# Designing a nanobody against a DUF2829 domain-containing protein

The target is a DUF2829 domain-containing protein, of which this sequence may represent a single domain.

Target sequence: MNIRDAVREAERVGAKGIEREPYGLFIKPTNTTDCCIICTPWKKVPRWEPNYDDLASDDWYVVPEKGSDKNV

Starting nanobody (VHH): QVQLVESGGGLVQAGASLRLSCAASGSALDDPDASVGWYRQAPGKQRELVAAIQVYNDNTNYADSVKGRFTISRDRAKNMVYLQMNSLKPEDTAVYYCNFLSIRGRRYYHSWGQGTQVTVSS

Numbering is sequential along each chain rather than following an antibody scheme. The site combines strands, loops and a helical residue. It includes the target's nonpolar Leu25 and Ile38, aromatic Tyr23, Trp42 and Trp48, and charged Glu21, Lys43, Arg47, Glu49 and Asp54. The binder initially engages it mostly through CDR3.

All structures and binding outcomes here are computed predictions, with no affinity measurements behind them. Every substitution is made in the binder, on the best design so far.

## Candidate 1: Tyr108 to Arg

In CDR3, Tyr108 lies against the target's Leu25, Ile38 and Trp48 and hydrogen-bonds to its Asp54. Once Arg is introduced, the predicted interaction persists essentially unaltered, and the starting design stays.

The pose shifts. Arg108 forms a salt bridge with target Glu19 and touches Leu25, Ile27 and Ile38, while binder Tyr39 reaches target Pro22. The new contacts may simply offset the old.

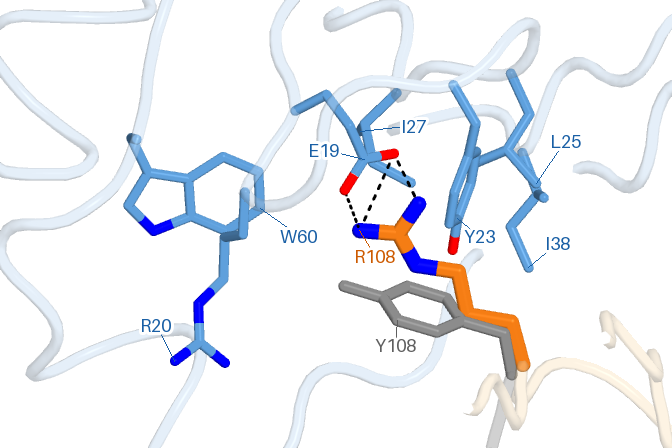
Tyr108 to Arg near target Glu19, Leu25, Ile27 and Ile38, with the old side chain gray, the new one orange and target residues blue. Dashes in these pictures mark polar contacts in a single prediction; some don't hold up in repeat predictions, and the text doesn't count them.

## Candidate 2: Tyr108 to Gln

The same tyrosine, with its ring against the target's nonpolar patch, now becomes a smaller amide. With Gln, predicted binding comes out about equal to the best design so far, so Tyr is retained.

Gln108 still touches target Leu25 and hydrogen-bonds to Trp48. Apparently a side chain with some aliphatic length and a polar tip can stand in for the ring.

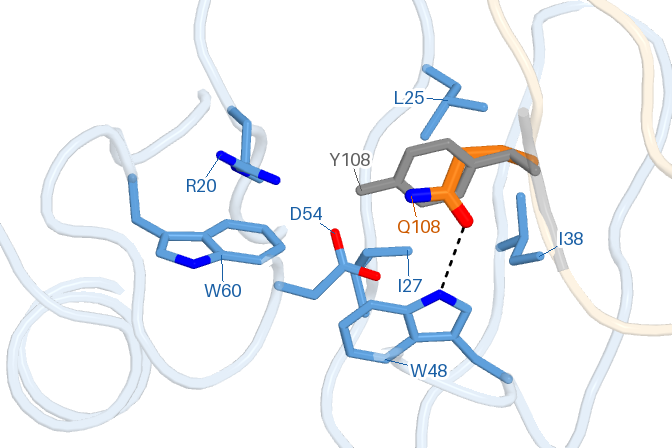
Tyr108 to Gln, with target Leu25, Ile38, Trp48 and Asp54.

## Candidate 3: Ile103 to Asn

Ile103, also in CDR3, rests on target Leu25. The Asn variant, set against the best design so far, is predicted to be a weaker binder and is dropped.

No reliable pose emerges, so its contacts are unknown. An amide is costly to bury without hydrogen-bond partners, and probably substitutes poorly for hydrocarbon here.

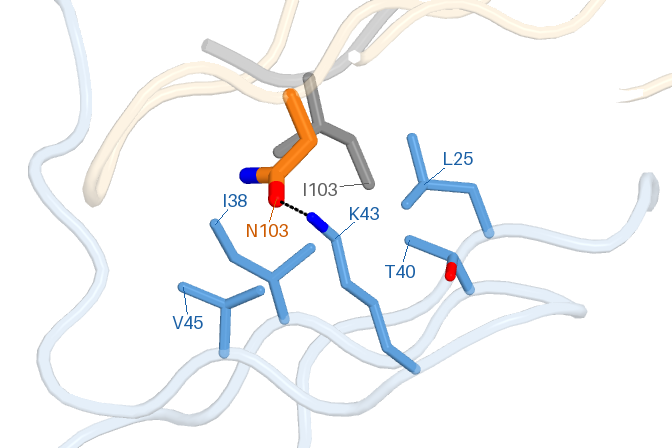
Ile103 to Asn, with target Leu25, Ile38, Thr40, Lys43 and Val45.

## Candidate 4: Arg107 to Tyr

Arg107 in CDR3 lies against target Glu49. With Tyr in its place, predicted binding is reduced, and Arg stays.

The binder cannot be placed with confidence. A plausible reason is that tyrosine offers no positive charge to complement the glutamate.

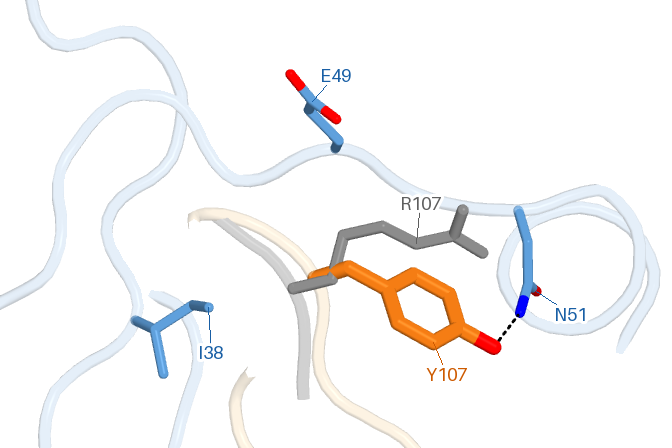
Arg107 to Tyr, with target Ile38, Glu49 and Asn51.

## Candidate 5: Asp33 to Trp

Asp33 in CDR1 forms a salt bridge with target Lys43. Once Trp is introduced, the modelled interaction remains about as strong, and the substitution is not kept.

Trp33 finds no lasting contact and the pose shifts, bringing binder Tyr39, Ala52 and Trp112 against target Gly24, Trp42 and Tyr23, respectively. These contacts may compensate for the missing salt bridge.

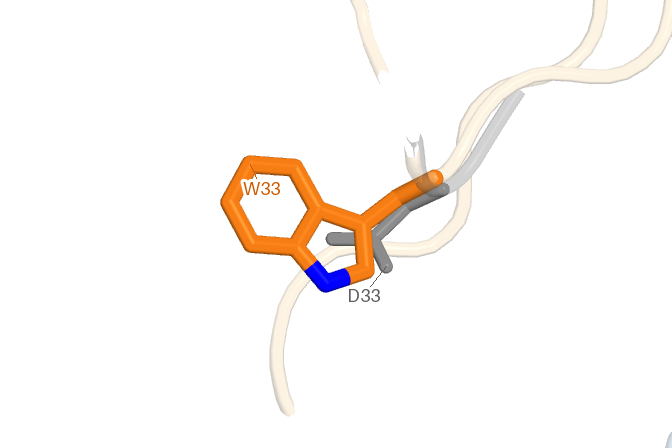
Asp33 to Trp, with the old binder overlaid on the new pose and no target residue near enough to draw.

## Candidate 6: Gln54 to Leu

The binder's Gln54, in CDR2, sits against target Trp42. With Leu, predicted binding comes out stronger, and this becomes the best design so far.

Leu54 keeps the contact with Trp42. Binder Leu101 now meets that tryptophan too, and Arg106 reaches target Val45, although Tyr108 loses its hydrogen bond to target Asp54. Leucine probably suits the broad indole surface better than a polar amide does.

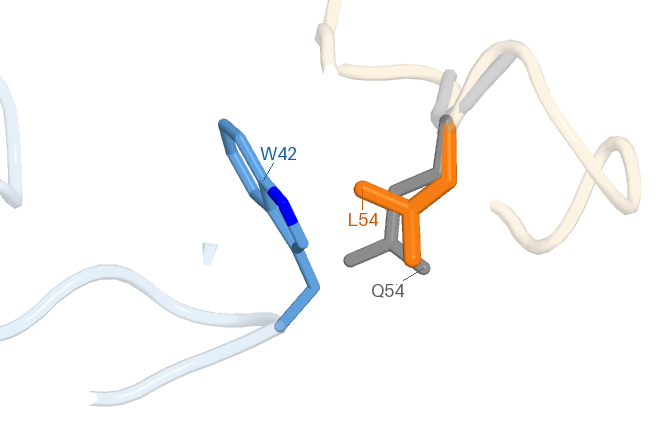
Gln54 to Leu beside target Trp42, with the old binder overlaid on the new pose.

## Candidate 7: Gly105 to Leu and Arg106 to Lys

In CDR3, Gly105 only grazes target Val45. Arg106 contacts the target's Val45, Arg47 and Glu49, hydrogen-bonds to the Arg47 backbone despite their like charges, and joins Glu49 through both a backbone hydrogen bond and a salt bridge. This variant is predicted to be a much weaker binder than the best design so far and is discarded.

It yields no dependable pose. Leucine might strain the loop, or lysine might miss arginine's bonds; this pair alone cannot distinguish the two.

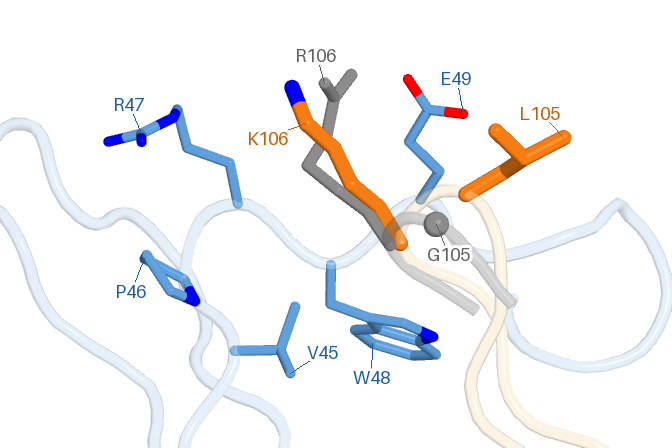
Gly105 to Leu and Arg106 to Lys, with the target stretch from Val45 to Glu49.

## Candidate 8: Leu54 to Gly

The binder's Leu54 covers part of target Trp42. With Gly applied, predicted binding is reduced, so Leu remains.

Gly54 makes no persistent contact and the pose moves. Binder Leu101 leaves Trp42, and Arg107 loses a hydrogen bond to the target's Glu49 backbone. Together with the glutamine comparison, this suggests that position 54 benefits from nonpolar bulk.

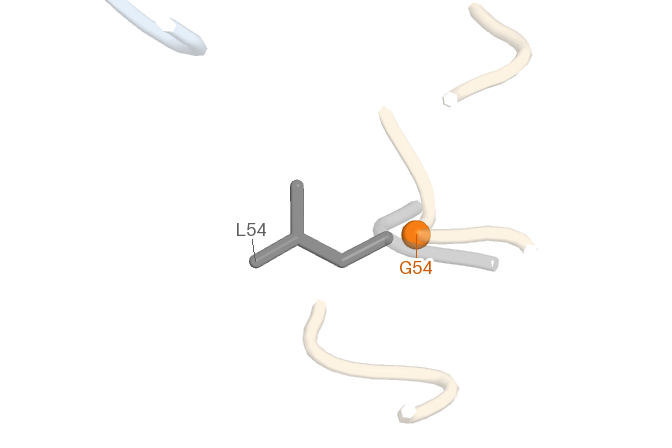
Leu54 to Gly, with the old binder overlaid on the new pose and no target residue within drawing range.

## Candidate 9: Asn61 to Ser and Arg107 to Tyr

Asn61 in CDR2 touches target Val72. Arg107 lies along target Glu49, forming a salt bridge and a hydrogen bond to its backbone. Once both substitutions are introduced, the predicted interaction weakens sharply, and neither is kept.

There is no trustworthy pose to inspect. Tyr107 was already unfavorable alone and probably contributes, while the effect of Ser61 remains unresolved.

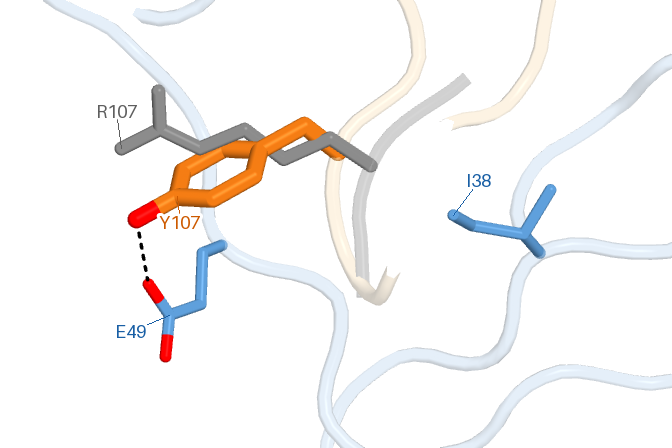
Arg107 to Tyr, with target Ile38 and Glu49.

## Candidate 10: Leu101 to Ile and Ile103 to Arg

Leu101 in CDR3 bridges target Leu25 and Trp42, while Ile103 now lies against the target's Thr40, Trp42 and Lys43. With this pair, predicted binding comes out far weaker than for the best design so far, which stands.

The model settles on no convincing arrangement. Arginine would bring positive charge close to Lys43, and isoleucine branches nearer the backbone than leucine, so either could disturb the fit.

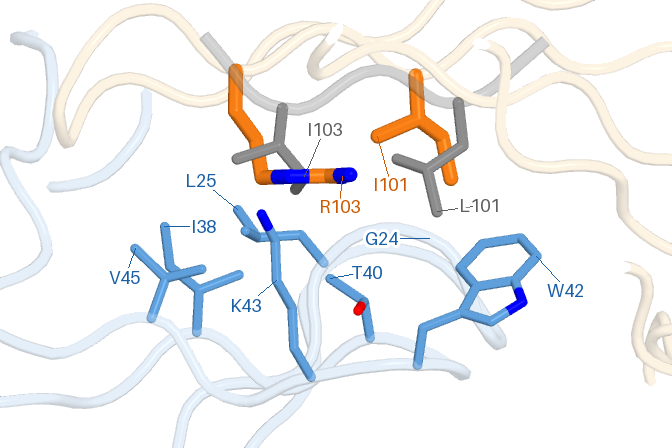
Leu101 to Ile and Ile103 to Arg, with target Leu25, Thr40, Trp42 and Lys43.

## Candidate 11: Leu101 to Pro

Here only Leu101, the link between target Leu25 and Trp42, changes. The Pro variant is expected to be a much weaker binder than the best design so far and is set aside.

Its placement is too uncertain to assign contacts. Proline has less reach, lacks a backbone NH and restricts the chain, so it may spoil both the nonpolar contact and the shape of CDR3.

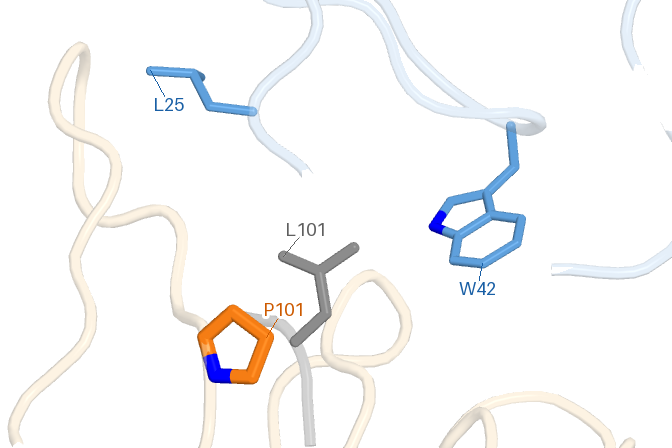
Leu101 to Pro, with target Leu25 and Trp42.

## Candidate 12: Ser35 to Arg and Val55 to Thr

Ser35 in CDR1 touches target Trp42, whereas Val55 in CDR2 has no consistent target contact. With both substitutions applied, predicted binding is enhanced, and the pair joins Leu54 in the best design so far.

Arg35 contacts the target's Trp42 and Val72, while Thr55 still has no steady partner. Binder Arg106 leaves target Val45, and Arg107 loses its hydrogen bond to the Glu49 backbone. Arginine's reach and compatibility with aromatic rings could help, but neither substitution is tested alone, so neither can take the credit.

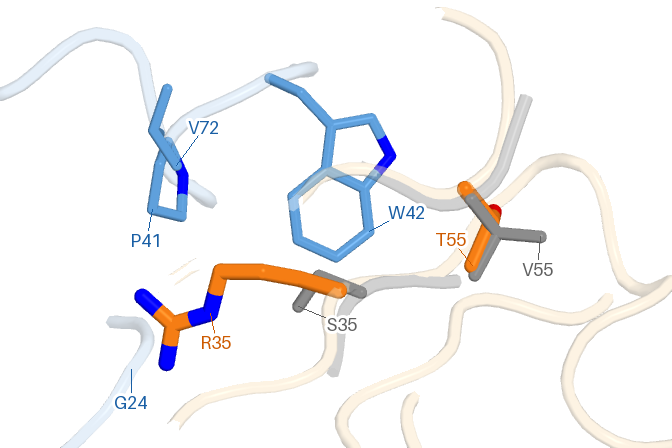
Ser35 to Arg and Val55 to Thr, with target Gly24, Pro41, Trp42 and Val72.

## Candidate 13: Gly105 to Glu

Gly105 lies at the fringe of the interface, just brushing target Val45. Once Glu is introduced, the predicted interaction is essentially unchanged, and Gly stays.

Glu105 makes similarly marginal contact. Binder Asp33 gains a hydrogen bond to target Trp42 and Asn61 reaches target Lys70, while Ile103 leaves Trp42. The loop apparently does not require glycine here.

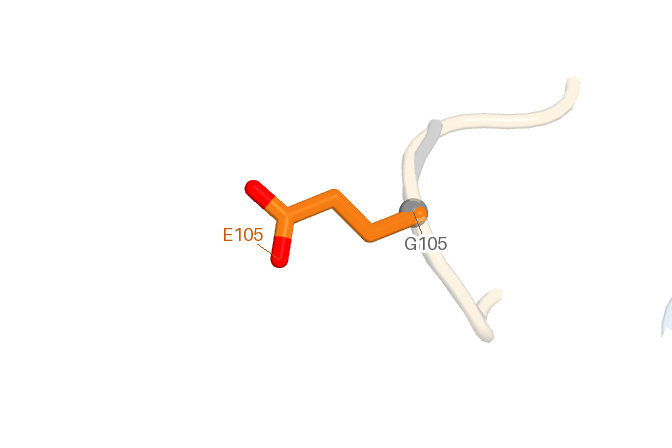
Gly105 to Glu, with no target residue close enough to show.

## Candidate 14: Arg106 to Lys

Arg106 lies along target Arg47 and Glu49, bonding to both backbones and forming a salt bridge with the glutamate. With Lys, computed binding comes out about equal to the best design so far, and Arg is retained.

Lys106 preserves contact with both residues and the backbone-to-backbone bond to Glu49. The salt bridge and the bond to Arg47 disappear, so they seem dispensable. This casts suspicion on Leu105 in candidate 7, although the background differs.

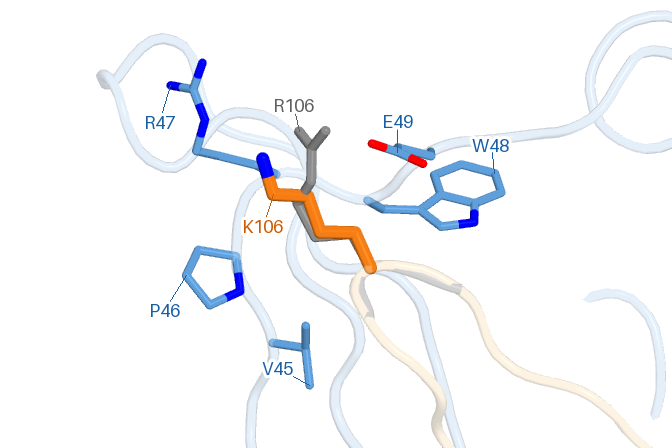
Arg106 to Lys, with target Val45 through Glu49.

## Candidate 15: Tyr56 to Ala

Tyr56 in CDR2 leans against target Trp42. The Ala variant is predicted to be a stronger binder and becomes the best design so far.

Ala56 has no stable target contact. Binder Asp33 hydrogen-bonds to Trp42, Ile103 leaves it, Asn61 meets target Lys70, and binder Lys67 approaches that like-charged lysine. Most of these changes also appear in candidate 13 without benefit, so the contacts do not explain the gain. Removing the ring may relieve crowding around Trp42.

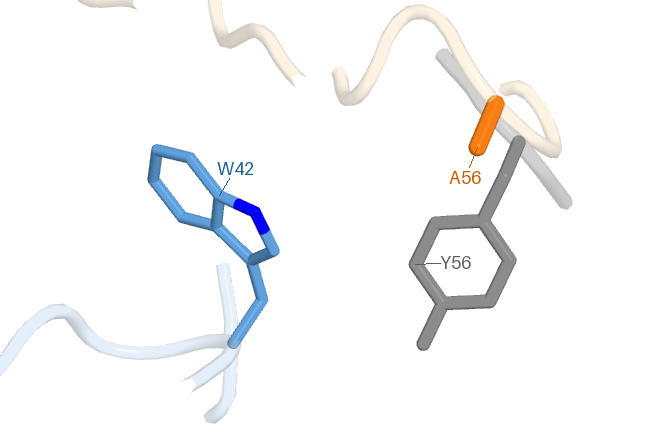
Tyr56 to Ala beside target Trp42.

## Candidate 16: Arg107 to Tyr and His110 to Leu

Arg107 forms its salt bridge with target Glu49, and His110 in CDR3 touches and hydrogen-bonds to target Tyr23. With both substitutions applied, predicted binding is greatly reduced, and the pair is rejected.

Tyr107 touches and hydrogen-bonds to Glu49, while Leu110 contacts target Glu21. Binder Arg47 gains contact with target Tyr23, but binder Tyr39 and Leu54 lose target Pro22 and Val72, respectively. Losing the charge pair probably matters again; Leu110's share cannot be separated.

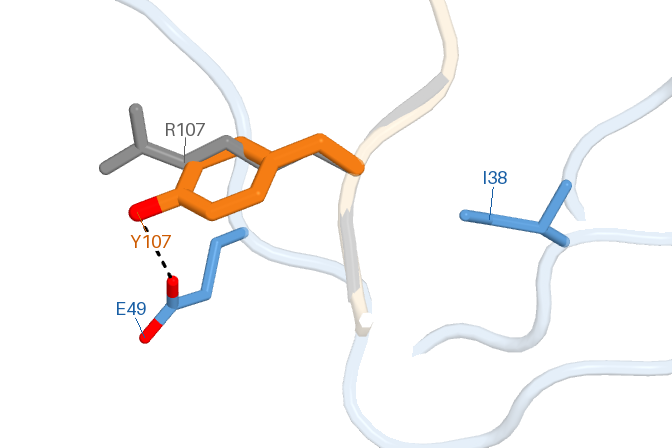
Arg107 to Tyr, shown with target Ile38 and Glu49.

## The resulting design

The overall best is candidate 15, carrying Ser35 to Arg, Gln54 to Leu, Val55 to Thr and Tyr56 to Ala. It is predicted to bind far more strongly than the starting design, with a confidently modelled interface.

Final sequence: QVQLVESGGGLVQAGASLRLSCAASGSALDDPDARVGWYRQAPGKQRELVAAILTANDNTNYADSVKGRFTISRDRAKNMVYLQMNSLKPEDTAVYYCNFLSIRGRRYYHSWGQGTQVTVSS

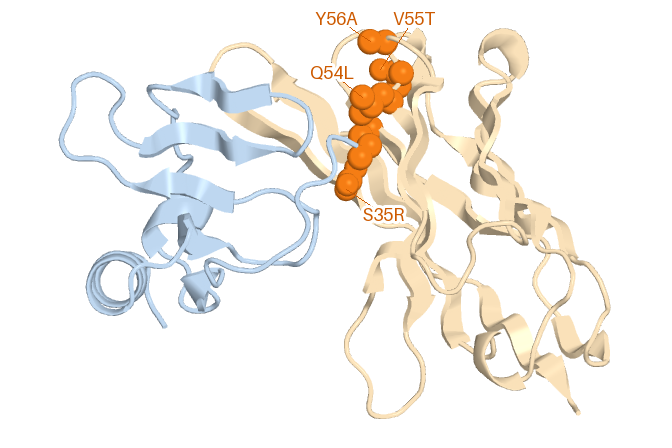
The final complex, with the target pale blue, the binder pale orange and side chains that differ from the start as orange spheres.

## What this target wants from a binder

The predictions favor close, largely nonpolar coverage of the target's Trp42 and Leu25. Binder Leu54 covers Trp42, Leu101 spans both, and Ile103 sits alongside at target Thr40 and Lys43. Around them, the models prefer a small alanine at 56 and the combination of Arg35, which touches Trp42, with Thr55.

They also favor positive charge at binder position 107, facing target Glu49. Position 106 bonds to that glutamate's backbone and accepts Arg or Lys. Binder Tyr39, His110 and Trp112 gather around target Tyr23, though their individual importance is untested. There is more latitude at 108, which tolerates Arg or Gln, and at 33 and 105, which tolerate Trp and Glu, respectively.

The predictions argue against Gly at 54, Pro at 101, Asn at 103 and Tyr at 107. Leu105, Ser61, Ile101, Arg103 and Leu110 appear only in unfavorable pairs, so they warrant caution without individual blame.